Substitutions in a minibinder against centromere protein M

The target was centromere protein M from Ostreidae: MGDSVLMPYNKVPQYQLATVLLVGSEGLGKHKFGKCLINNTWFYLQVRTTITLPLPSSPDTDRPRIDYICFLIDLTSRDSLKTVEESLKHVDVRYFLGKCCFVALKVKNPEKRAIFIEQIAQLSKQYNSDVLYGSFETDDESAFLAEQILKSVEIAAGLKKNVSPMFLECTRSAVAREDAEEELVQ

The starting design was a 63-residue minibinder: MLSEADAEELVRLLAAAGALPENVRVHKFQEPDKGELGYYVKVRRLSPAVRRAIRDFRARLAQ

Every structure and binding effect I describe was inferred by computation, not observed.

The first design carried Gln30Arg, which, the way I see it, was a large predicted loss for binding. On the binder's first strand, Gln30 had paired its backbone with target Val47 and Thr49 and rested against Arg48. The variant could not be placed reliably, though a positive charge beside that arginine may have been unwelcome.

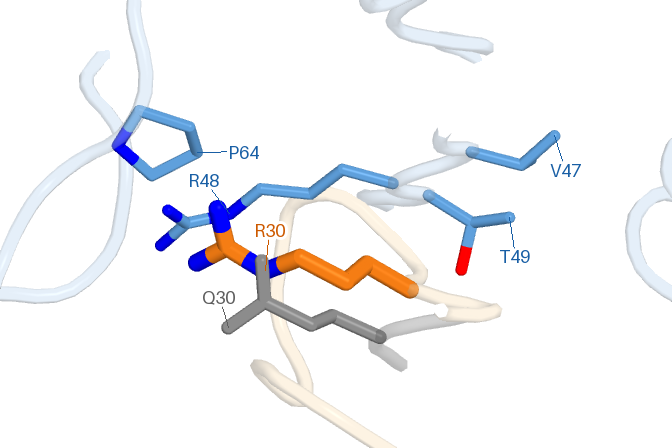
Gln30Arg overlaid on the earlier pose near target Val47, Arg48 and Thr49, with the old side chain gray, the new one orange and target residues blue. Here and below, any dashes link polar atoms that lie close in one sampled model; the description keeps to bonds found in a majority of the models.

The effect of Val41Ile on predicted binding was strongly detrimental. Val41, on the binder's second strand, had hydrogen-bonded backbone to backbone with target Val185. No dependable complex emerged, and that contact did not explain why one added carbon mattered.

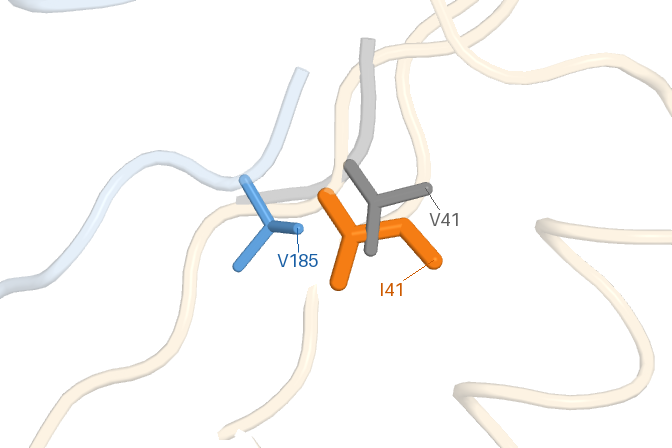
Val41Ile beside target Val185.

In silico, Arg25Ile, Lys28Glu and Leu46Phe together lowered affinity sharply. Binder Arg25 had engaged target Trp42 and Tyr44, Lys28 had met Gln46 and Val47, and the loop residue Leu46 had lain along Glu181 to Glu183. With the binding mode now uncertain, I could not apportion blame.

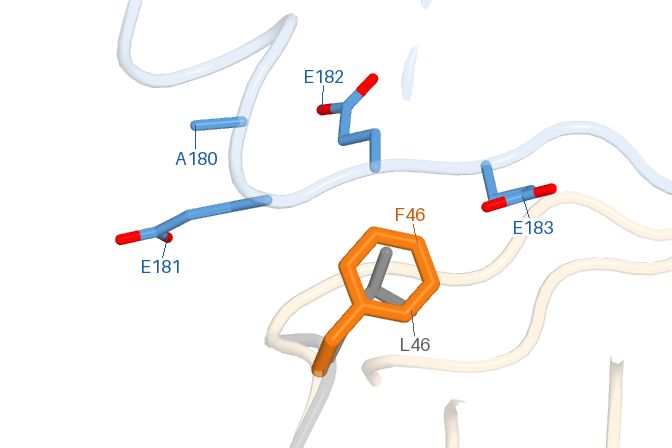
Leu46Phe overlaid on the earlier pose near target Glu181, Glu182 and Glu183.

I read Asn23Ala, Phe29Val and Arg45Ala as a large loss for modelled binding, and the complex was left poorly defined. Binder Asn23 had only grazed the target, and Arg45 had bonded through its backbone. Phe29, however, had spanned target His31, Gly34, Ile38, Val47 and Thr49. Valine probably could not cover that surface, although it was never tested alone.

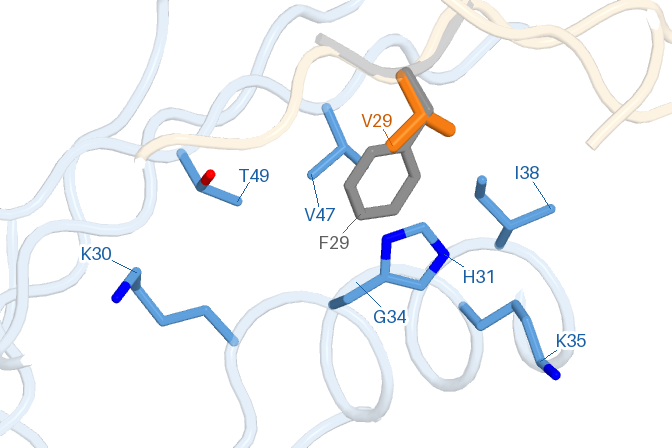
Phe29Val overlaid on the earlier pose among target His31, Gly34, Ile38, Val47 and Thr49.

The computed effect of Lys28Leu on binding was very unfavorable. The binder's lysine had leaned on target Gln46 and bonded to the backbone of Val47. Leucine could in principle do both, yet the variant found no convincing placement, so the cause stayed unclear.

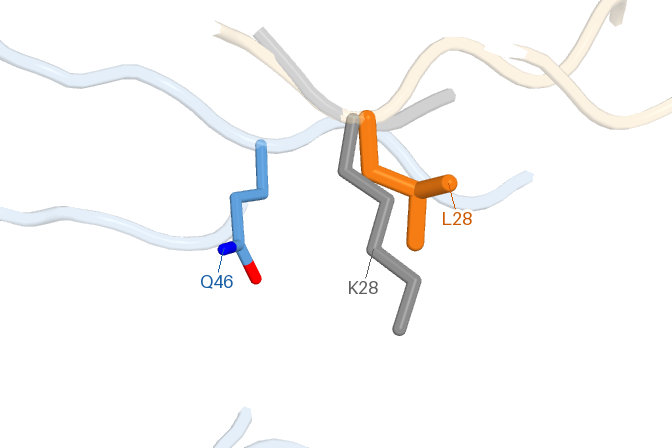
Lys28Leu overlaid on the earlier pose beside target Gln46.

In silico, Pro32Tyr raised affinity for the target. In the loop after the binder's first strand, proline had touched only target Arg48. Tyrosine also reached Leu21, Leu55 and Pro56 and made a backbone hydrogen bond with Thr49. I infer that the ring covered a hydrophobic patch while the backbone extended the strand pairing. Binder Glu22 and Asp33 gave up hydrogen bonds, and Lys28 now sat near the like charge of target Arg48, but this became the best design so far.

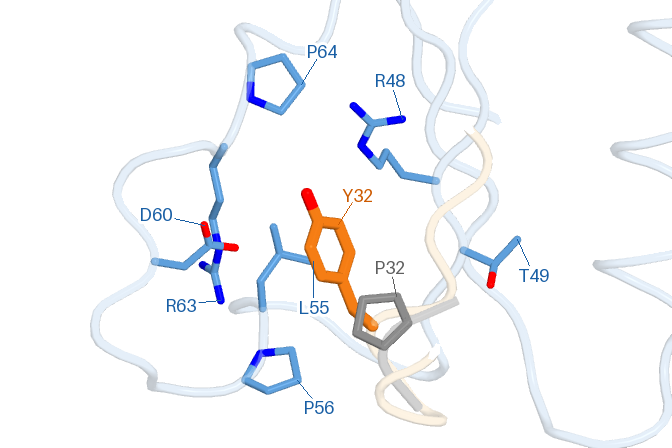
Pro32Tyr with target Arg48, Thr49, Leu55 and Pro56.

With Tyr32 retained, I next saw Arg25Gln, Asp33Gly and Val41Leu as a large predicted loss. Binder Gln25 kept target Tyr44 but let go of Trp42. Gly33 surrendered the aspartate's salt bridge to target Lys30, its hydrogen bond to Thr49 and its packing with Thr50 and Ile51. Binder Leu41 preserved the backbone bond. Stripping the loop of its side chain plausibly contributed, but the substitutions were not separated.

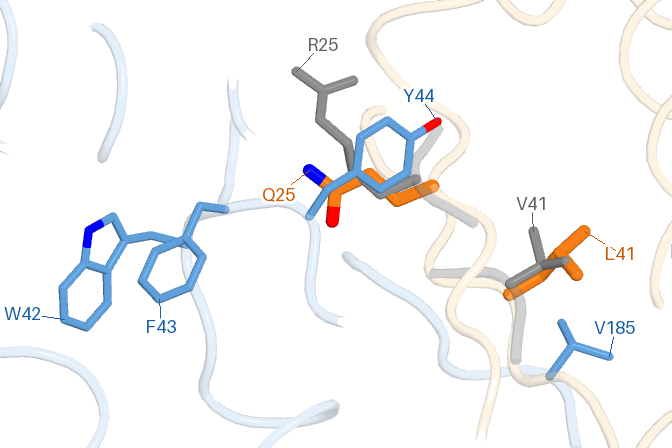
Arg25Gln and Val41Leu with target Trp42, Tyr44 and Val185.

The effect of Gln30Arg, Glu31Thr and Ile54Lys on modelled binding was detrimental. Binder Arg30 kept the strand pairing but no longer rested on target Arg48, and the shorter Thr31 lost glutamate's hydrogen bond to target His31. On the binder's second helix, Lys54 still touched target Val185 and added a bond to the backbone of Glu183, apparently too little to compensate.

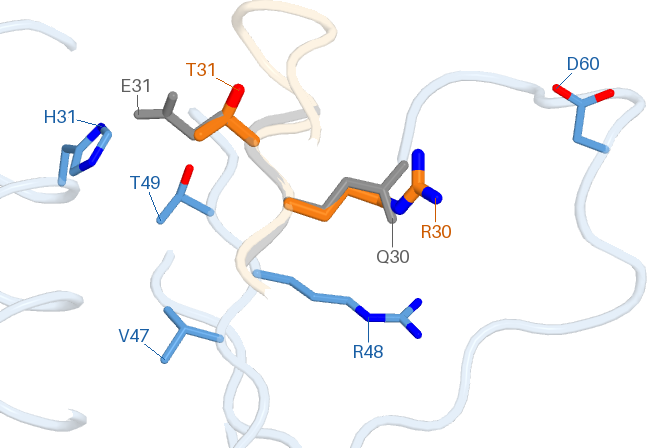
Gln30Arg and Glu31Thr with target His31, Val47, Arg48 and Thr49.

In silico, Lys28Asn left affinity about the same. The binder's asparagine removed the like-charge pairing with target Arg48 and hydrogen-bonded to both Gln46 and Arg48. Meanwhile binder Phe29 slipped off target Ile38, perhaps cancelling the benefit. The substitution was not kept.

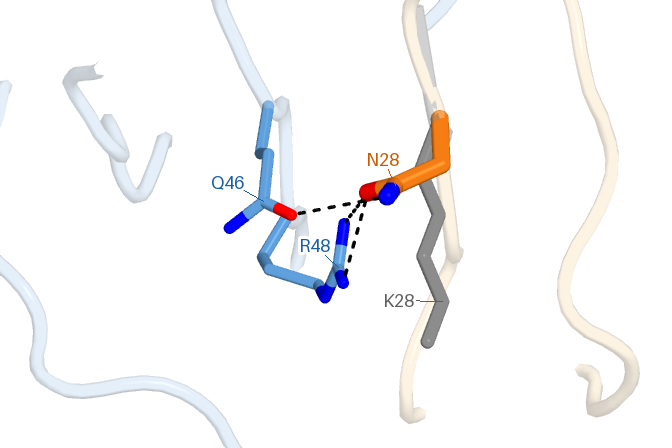
Lys28Asn with target Gln46 and Arg48.

To my eye, Leu2Phe, Lys28Pro and Val41Ile were a gain for predicted binding. Near the binder's N-terminus, Phe2 touched target Val185 but not Gln186. Pro28 shed the charge beside target Arg48 while keeping the contact with Gln46 and the backbone bond to Val47, presumably through its carbonyl. Ile41 bonded as valine had, and its neighbor Lys42 gained packing against target Ile38 and Asn39. No one substitution could take the credit, and Val41Ile alone had fared badly in the starting design, so context seemed to matter. All three were carried forward in the best design so far.

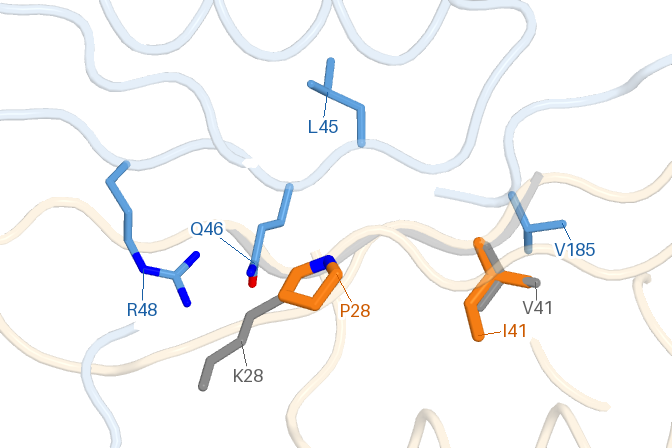
Lys28Pro and Val41Ile with target Gln46, Arg48 and Val185.

The effect of Phe2Thr on computed binding was severely detrimental. The binder's phenylalanine had covered target Val185, whereas threonine made no lasting contact, and binder Arg58 lost its bond to the backbone of target Gln186. A small polar residue probably could not shelter the valine as leucine or phenylalanine had.

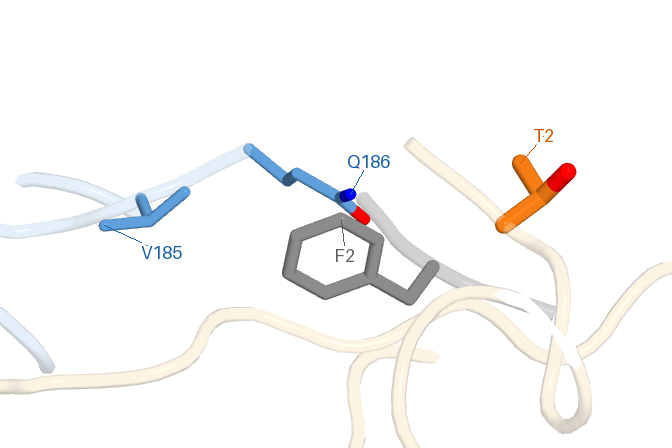
Phe2Thr beside target Val185 and Gln186.

In silico, Ile41Tyr, Ile54Leu and Arg58Ser cut affinity steeply, leaving no trustworthy complex. All three binder positions had held the target's C-terminal stretch: Ile41 and Ile54 at Val185, and Arg58 at Glu183 and Gln186. Serine could not replace arginine's salt bridge to Glu183, and tyrosine may have crowded the site, but both ideas remained conjecture.

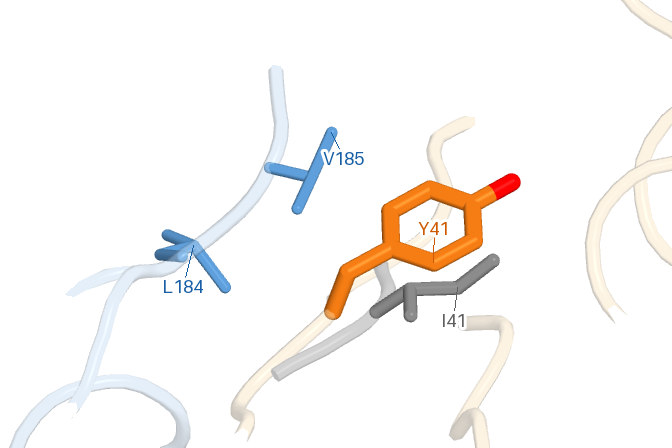
Ile41Tyr overlaid on the earlier pose near target Leu184 and Val185.

I took His27Ser, Glu31His and Arg58Trp to be a loss for predicted binding. Binder Ser27 kept target Ile38 and the bond to Leu45 but no longer reached Tyr44. The binder's new histidine hydrogen-bonded to target Thr49 instead of target His31. Binder Trp58 lay against target Val185 and Gln186, forfeiting the salt bridge to Glu183. The added packing apparently did not repay these losses.

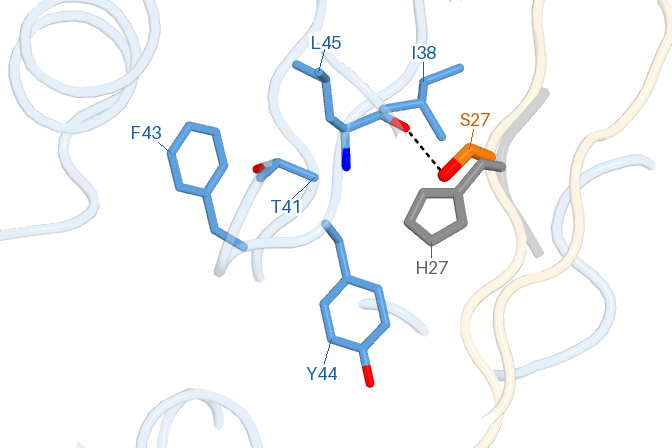
His27Ser with target Ile38, Tyr44 and Leu45.

The modelled effect of Tyr32His on binding was strongly detrimental. The binder's histidine still bonded to target Arg48 and Thr49 and touched Leu55 and Pro56, but it missed Leu21. Elsewhere, binder Lys42 and Arg58 lost contacts. Since the local hydrogen bonds survived, I infer that tyrosine's larger, less polar ring had mattered.

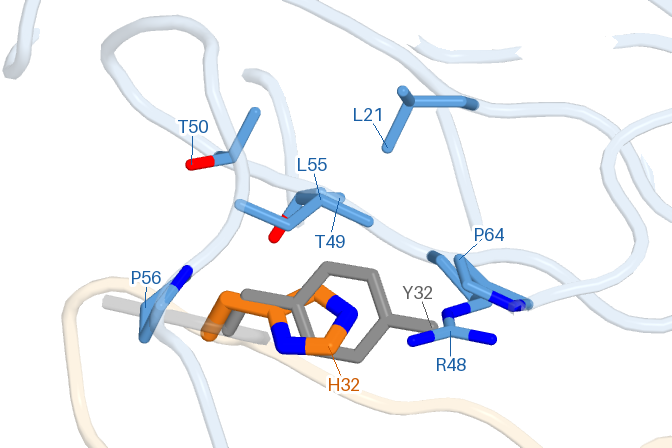
Tyr32His with target Leu21, Arg48, Thr49, Leu55 and Pro56.

In silico, Phe2Leu, Pro28Phe and Lys42Ala greatly weakened affinity. Binder Leu2 still touched target Val185, and Phe28 kept proline's contacts. Lys42, though, had hydrogen-bonded to the backbone of target Ile38, Asn39 and Thr41, lain against Leu184 and formed a salt bridge with Glu182. Alanine retained only a contact with Glu182, making it my leading suspect, though an unproven one.

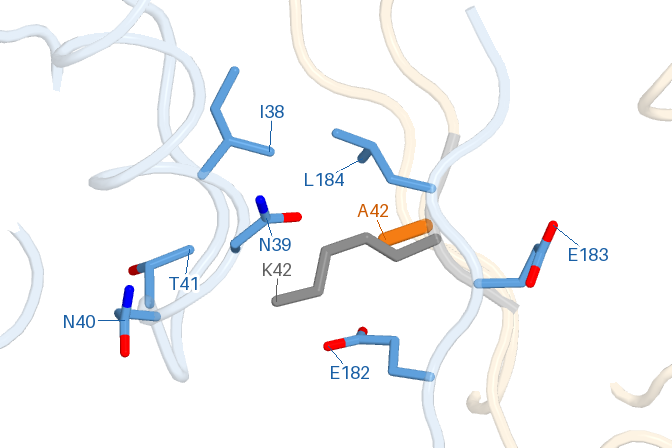
Lys42Ala with target Ile38, Asn39, Thr41, Glu182 and Leu184.

As I see it, Arg25Val, Ile41Asn and Arg44His were a large predicted loss, with no secure placement on the target. Binder Arg25 had bonded to the backbone of target Trp42, Ile41 had paired with Val185, and Arg44 had rested on Glu182. Valine has no polar side chain and asparagine favors strands less than isoleucine, so several causes were possible.

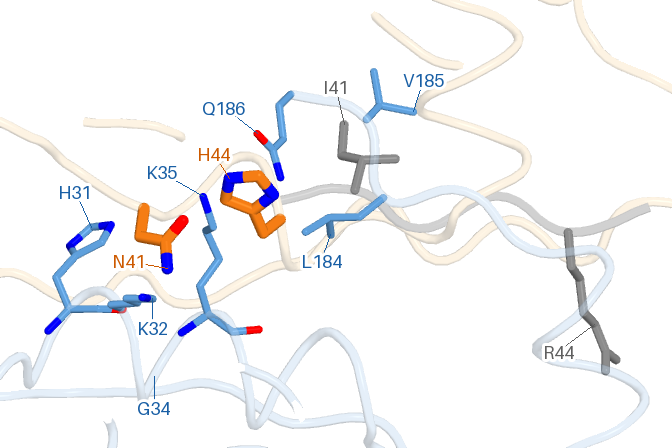
Arg44His and Ile41Asn overlaid on the earlier pose near target Lys35, Leu184, Val185 and Gln186.

The best design overall combined Leu2Phe, Lys28Pro, Pro32Tyr and Val41Ile. It had a confidently modelled interface and was predicted to bind far better than the starting design.

Its sequence was: MFSEADAEELVRLLAAAGALPENVRVHPFQEYDKGELGYYIKVRRLSPAVRRAIRDFRARLAQ

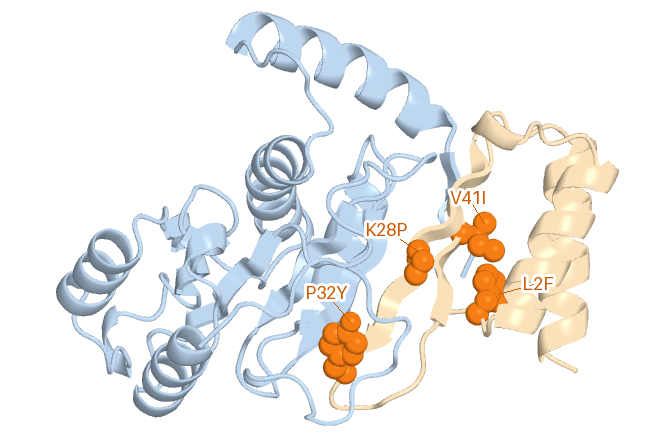
The whole final complex, with the target pale blue, the binder pale orange and side chains that differ from the start as orange spheres.

So what did this target want? The predictions favored a binder whose strands paired with it in two places, along target Val47 to Thr49 and along Glu183 to Val185. The clearest side-chain preference was tyrosine at binder position 32, reaching target Leu21, Arg48 and Leu55. A sizeable hydrophobic residue at binder position 2 was favored over target Val185, and glutamine at 30 was preferred to arginine beside target Arg48. Binder positions 28 and 41 depended on context, with proline and isoleucine succeeding in company with Phe2 and Tyr32.

On weaker evidence, from combined substitutions, the predictions favored keeping the binder's aromatic Phe29 against the target's helix, His27 at Tyr44, Glu31 at target His31, and the long basic Arg25, Lys42 and Arg58 near backbone carbonyls or the acidic Glu182 and Glu183. They argued against shortening those side chains, adding positive charge beside target Arg48, or putting smaller, more polar residues at binder positions 2 and 32.